# Mutating a minibinder against the sensor protein KdpD

The target was the sensor protein KdpD from unclassified Bacillota, possibly just one domain of it.

Target sequence: MKNNISPASMQNHAHAQHIVMVCVTRQRTCARLIEAGEKTAAERGLPLHVVHAVKTGENFLGNELDGEALEYLFTAAQLVGGDLAVLRADDVEAALVDYAHAHDASVIVLGASPTGEGESFVMRMQRRLPHVKLEII

Starting minibinder, 66 residues: QNELHIYFPPNEDEEVIELQVKILKKFGFEVISIEPKKLLNSEVVVIKAKNSRFYFRYLLLEEELQ

In the starting model, the binder's first strand paired with the target strand running from Leu84 to Arg88. Its first helix lay against the target's Leu61 loop and the helix carrying Glu64, Glu71 and Phe74, while a binder loop reached across to the target's Asp98 and His101.

Every structure and binding effect here was computed, and none was measured. Each mutant was compared with the parent sequence, meaning the best design up to that point.

## S42Y

The binder's loop residue Ser42 hydrogen-bonded to the target's Asp98. With S42Y, predicted affinity went down. Tyrosine packed against Asp98 without the hydrogen bond, and the binder shifted, loosening its first helix from the target's Leu61 and Gly62. A large ring seems a poor substitute for a compact hydroxyl beside this carboxylate.

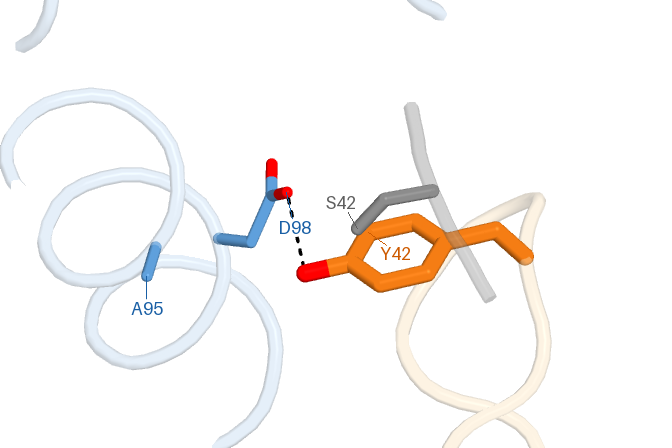
S42Y near the target's Ala95 and Asp98, with the old side chain in gray, the new one in orange and target residues in blue. Throughout, dashed lines are the polar contacts of just the one model drawn; the discussion ignores those that don't recur across predictions.

## E12H + S42N

This mutant again replaced Ser42, the partner of the target's Asp98, along with the binder's Glu12, which grazed the target's Thr56 and Arg88. The pair likely disfavored complex formation. Asn42 kept the hydrogen bond, but His12 had no stable contact, and the binder's Lys26 lost its salt bridge to the target's Glu64. Bonding to Asp98 was apparently not enough, though neither mutation can be blamed alone.

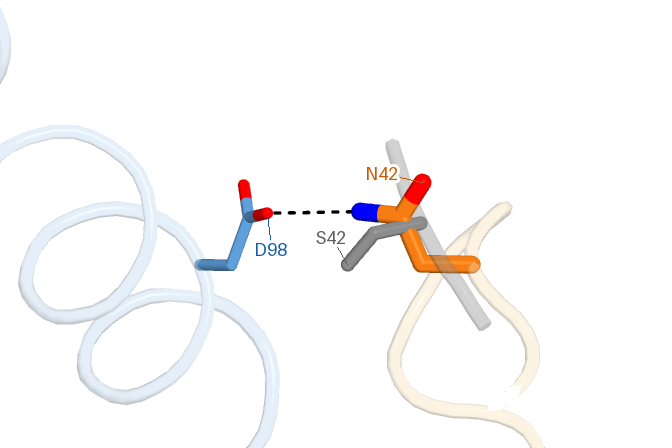
S42N beside the target's Asp98.

## K26R

Lys26, in the binder's first helix, packed against the target's Glu64 and formed a salt bridge with it. Predicted binding moved in neither direction with K26R. Arginine kept the positive charge but made no lasting contact, suggesting that this bridge contributed little.

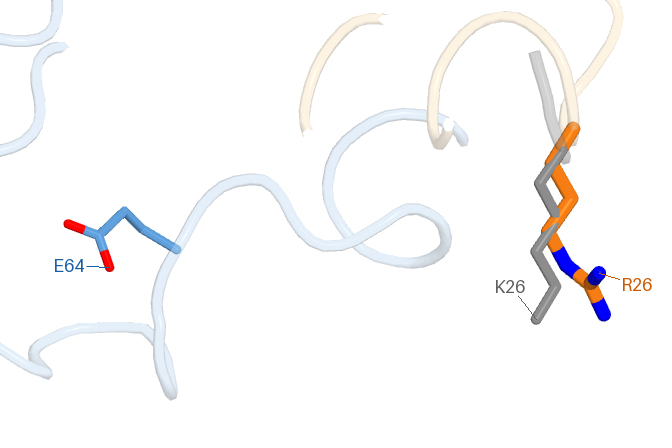
K26R with the target's Glu64.

## I23P

In the same binder helix, Ile23 rested on the target's Leu61 and Gly62. I23P was a large predicted loss for binding, and the complex could no longer be modelled with confidence. Proline lacks the backbone NH that a helix needs, so it probably distorted the helix as well as removing isoleucine's packing.

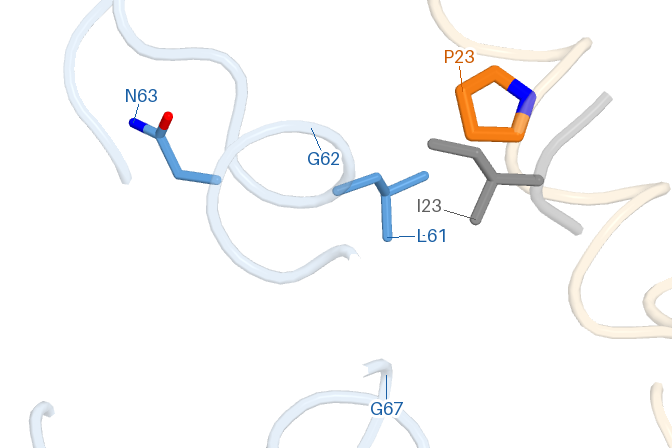
I23P with the target's Leu61, Gly62, Asn63 and Gly67.

## F27Y

The binder's Phe27 lay across the target helix at Gly67, Glu68 and Glu71. Predicted affinity rose with F27Y, which entered the parent sequence. Tyrosine covered the same residues, while the binder's first helix lost some packing on the target's Leu61 and Gly62. Those contacts do not explain the gain, although a hydroxyl-tipped ring may suit a spot where glycine leaves room among polar neighbors.

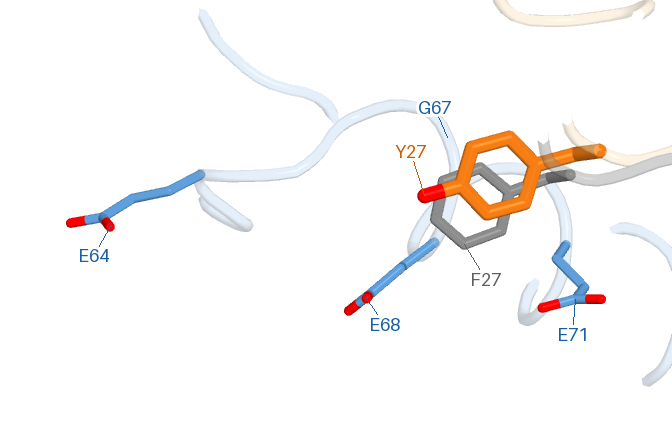
F27Y against the target's Glu64, Gly67, Glu68 and Glu71.

## L24D + L61F

The binder's Leu24 only brushed the target's Leu70, and its own Leu61, in its second helix, packed on the target's Thr75. Together, the mutations were predicted to strongly disfavor complex formation. Asp24 remained at the margin of Leu70, and Phe61 found no consistent partner. New backbone bonds along the binder's first strand did not compensate. Charge in a hydrophobic spot or the lost Thr75 contact could be responsible.

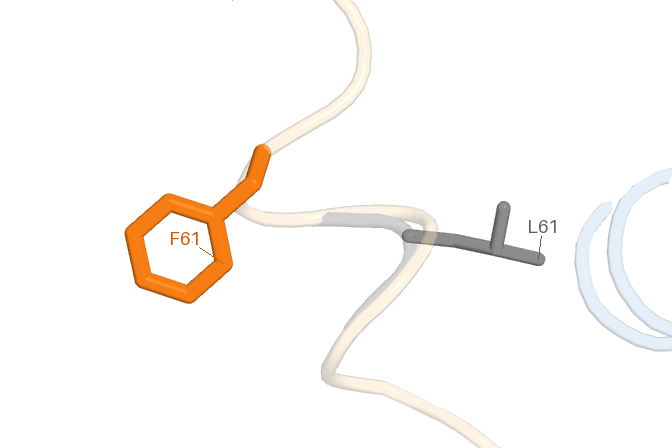
L61F, with the old binder superposed on the new pose and no target residue near enough to draw.

## Q20R + L61R

The binder's Gln20 lightly touched the target's Phe60, Leu70 and Arg88, while its Leu61 sat on the target's Thr75. Modelled binding headed sharply downward with the two arginines. Arg20 formed a salt bridge with the target's Asp66 but also came near the positive Arg88, and Arg61 made no steady contact. Repulsion may have offset the bridge. Both mutants that replaced the binder's Leu61 fared badly, but each carried another mutation.

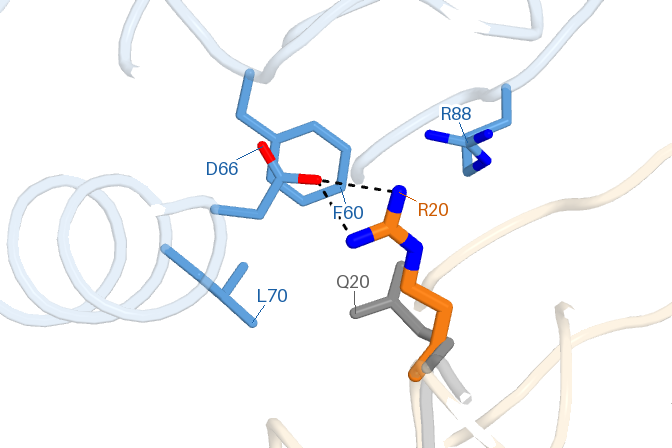
Q20R among the target's Phe60, Asp66, Leu70 and Arg88.

## S42I

Here the binder's Ser42, still hydrogen-bonded to the target's Asp98, became isoleucine. S42I was a predicted loss for binding. Isoleucine hardly reached Asp98, and the neighboring Asn41 lost its own bond to that residue, while the binder's Leu39 and Leu40 settled on the target's Ala102. Every replacement tried here was larger than serine, so the position probably favors a side chain that is both small and polar.

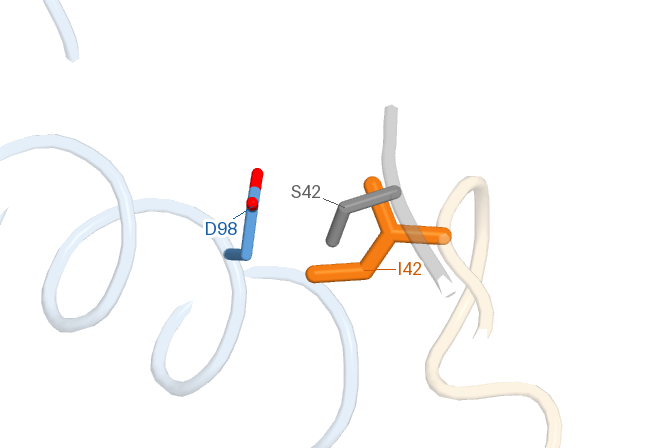
S42I next to the target's Asp98.

## N51P

Asn51, in the binder's third strand, packed against the target's Phe74. N51P raised predicted affinity and was carried forward alongside F27Y. Proline stayed on Phe74 as the pose shifted. The binder's Asn2 gained hydrogen bonds to the backbone of the target's Gly81 and Gly82, and the backbone of its Glu3 bonded to the target's Asp83. A rigid, nonpolar ring plausibly suited the aromatic partner and helped seat the nearby N-terminus.

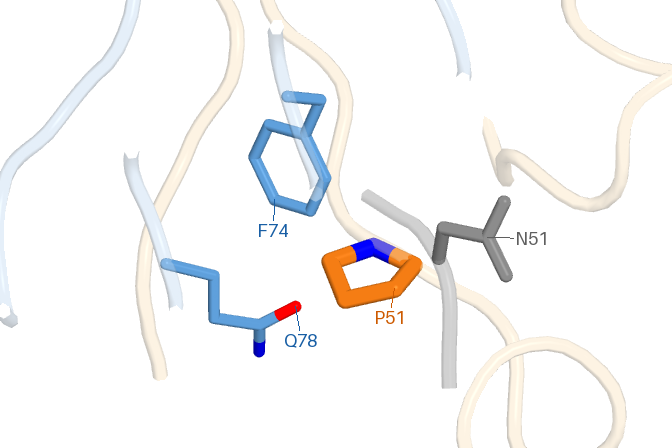
N51P with the target's Phe74 and Gln78.

## E62K

The binder's loop residue Glu62 had no regular contact with the target. E62K likely left complex formation unaffected. Lysine formed a salt bridge with the target's Glu71, but the binder's N-terminus lost its bonds to the target's Gly81 and Asp83. These changes may have cancelled, or an exposed bridge may simply have been worth little.

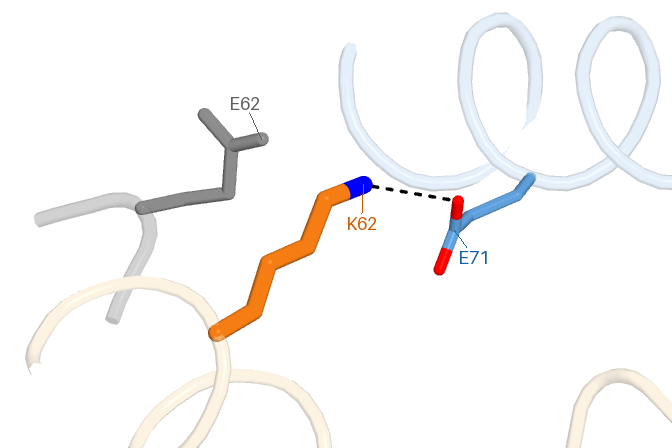
E62K and the target's Glu71, with the old binder overlaid on the new pose.

## L39H

Leu39, in a binder loop, packed against the target's Asp98. The predicted direction for L39H was toward weaker binding. Histidine packed on the target's Ala102 instead, and the binder's Asn2 lost its bond to the target's Gly81. Leucine's nonpolar shape may have fitted better beside the Asp98 hydrogen bonds.

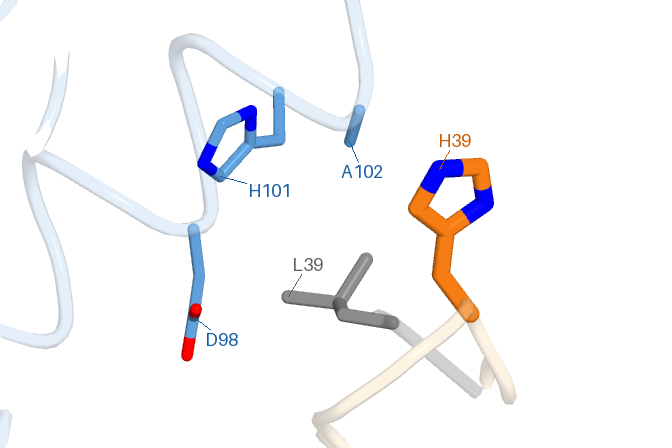
L39H near the target's Asp98, His101 and Ala102.

## E63D

Near the binder's C-terminus, Glu63 made only glancing contact with the target's Leu79. E63D was computed to be binding-neutral. The shorter aspartate had no persistent contact, and there was presumably little to lose.

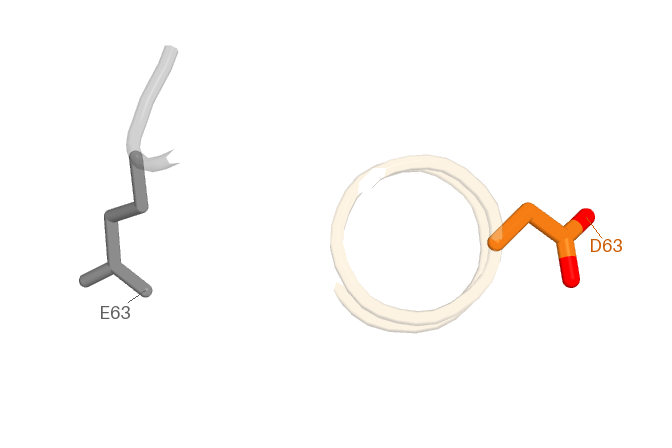
E63D, with the old binder aligned to the new pose and no target residue within drawing range.

## E3Y

Glu3, in the binder's first strand, used its backbone to hydrogen-bond with the target's Asp83 and Leu84. Predicted affinity stayed flat with E3Y. Tyrosine preserved those bonds, though the binder's Leu39 slipped off the target's Asp98. Strand pairing relies on the main chain, which probably explains the tolerance.

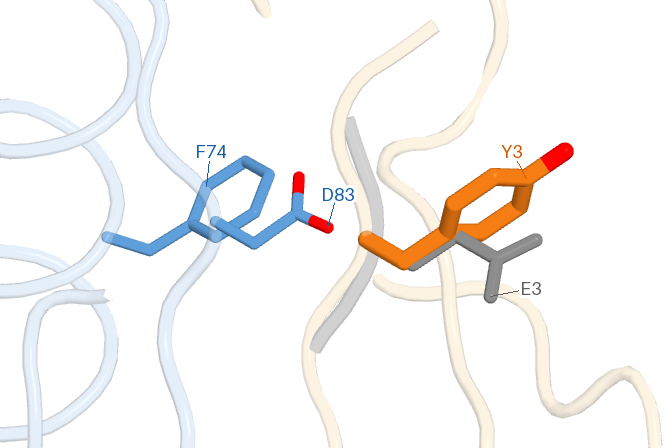
E3Y with the target's Phe74 and Asp83.

## N2S + Y58D

The binder's Asn2 hydrogen-bonded to the backbone of the target's Gly81 and Gly82 and packed on Gly82. Tyr58, in the binder's second helix, just skimmed the target's Glu71. The pair likely favored complex formation, and both mutations joined the parent sequence.

Ser2 kept the Gly82 bond and packed against the target's Phe74 and Gln78. Asp58 had no stable contact, and the binder's Tyr55 let go of the target's Phe74 and Thr75. The smaller serine may have tucked in more closely, but neither mutation was tried alone, so the credit cannot be divided.

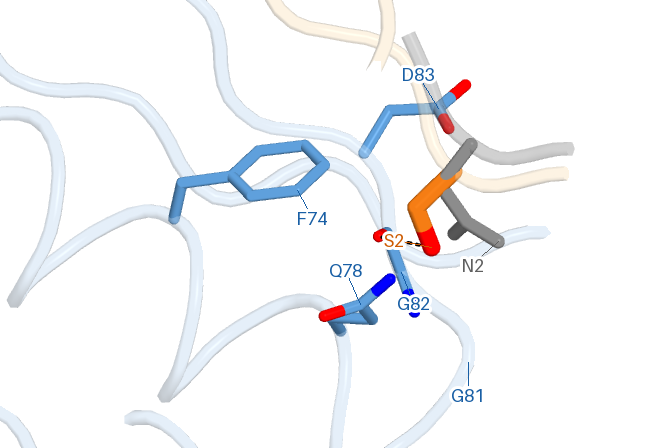
N2S among the target's Phe74, Gln78, Gly81, Gly82 and Asp83.

## E3M + H5Y

Both positions belonged to the binder's pairing strand, with the backbone of Glu3 bonded to the target's Asp83 and Leu84, and that of His5 to Leu84 and Val86. Modelled binding showed no clear movement up or down. The backbone bonds survived, and Tyr5 added packing on the target's Asp83 and Ala85. Meanwhile, the binder's Tyr27 lost a hydrogen bond that it made to the target's Glu64 backbone in the parent. Again, the pairing seemed to matter more than these side chains.

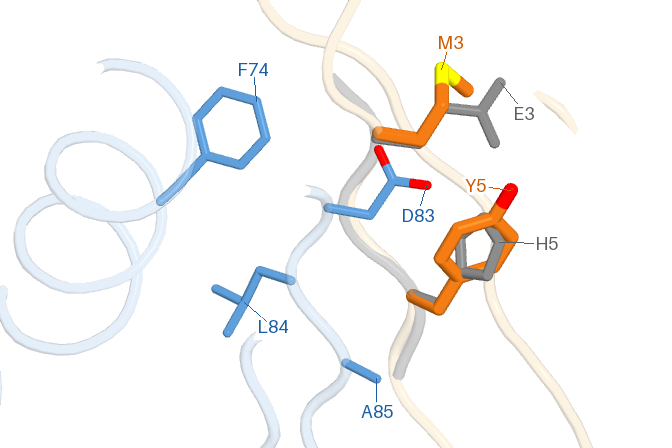
H5Y + E3M alongside the target's Phe74, Asp83, Leu84 and Ala85.

## L59Q

Leu59, in the binder's second helix, had no sustained contact with the target. L59Q was neutral for predicted binding. Glutamine made none either, consistent with a position outside the interface.

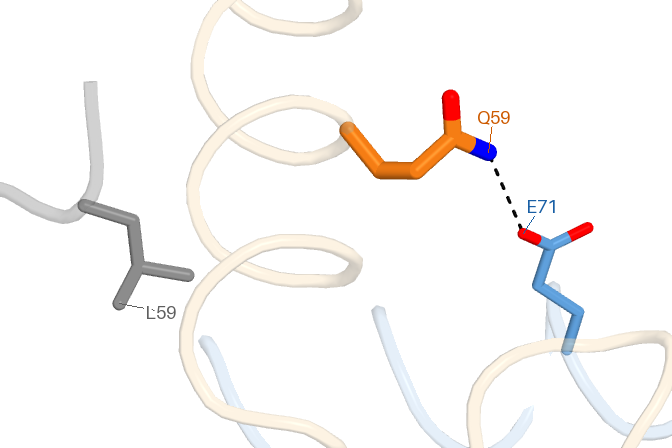
L59Q and the target's Glu71, with the old binder superposed on the new pose.

## L40D

The binder's loop residue Leu40 packed on the target's His101. Predicted affinity held about level with L40D. Aspartate scarcely touched His101, suggesting that this packing was dispensable.

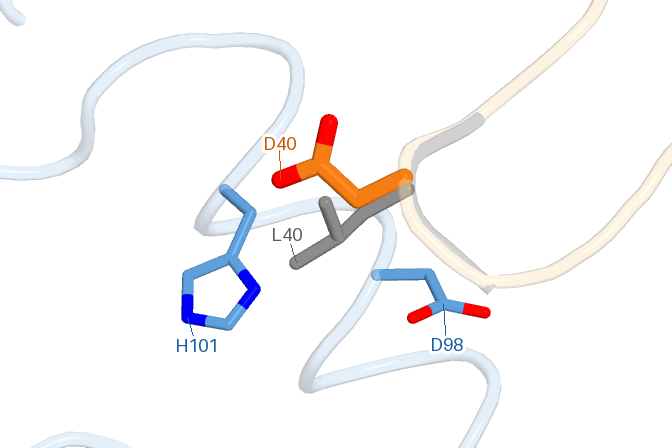
L40D near the target's Asp98 and His101.

## What this target wants

The best design combined N2S + F27Y + N51P + Y58D. It had a confidently modelled interface and was predicted to bind far better than the starting minibinder.

Final sequence: QSELHIYFPPNEDEEVIELQVKILKKYGFEVISIEPKKLLNSEVVVIKAKPSRFYFRDLLLEEELQ

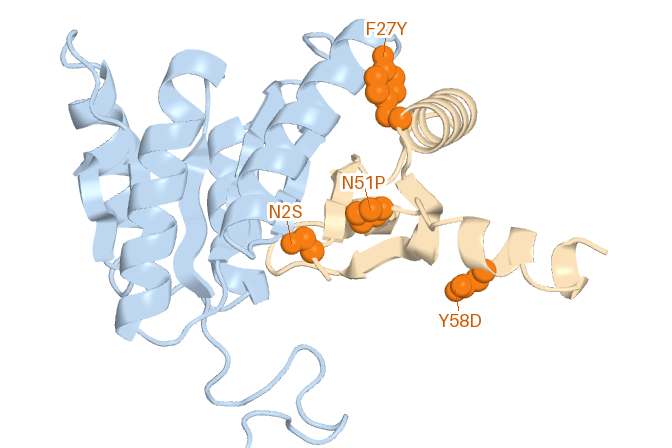
The final complex, with the target in pale blue, the binder in pale orange and the mutated side chains as orange spheres.

The predictions favor a binder strand, residues 3 to 7, paired with the target's Asp83 to Arg88. Positions 3 and 5 tolerated other side chains, while the binder's Leu4, Ile6, Tyr7 and Phe8, never varied, supplied hydrophobic packing. Around the target's Phe74, the models favor proline at binder position 51 and possibly serine at position 2, which arrived together with Asp58.

They also favor an intact first helix, with Ile23 against the target's Gly62 loop and Tyr27 over its Gly67 and the surrounding glutamates. At the target's Asp98, the preferred binder arrangement was a nonpolar Leu39 beside the small hydrogen-bonding pair Asn41 and Ser42.

The predictions argue against proline at binder position 23, larger residues at 42 and histidine at 39, and against the combinations L24D + L61F and Q20R + L61R. Adding or removing a peripheral salt bridge made little predicted difference on its own.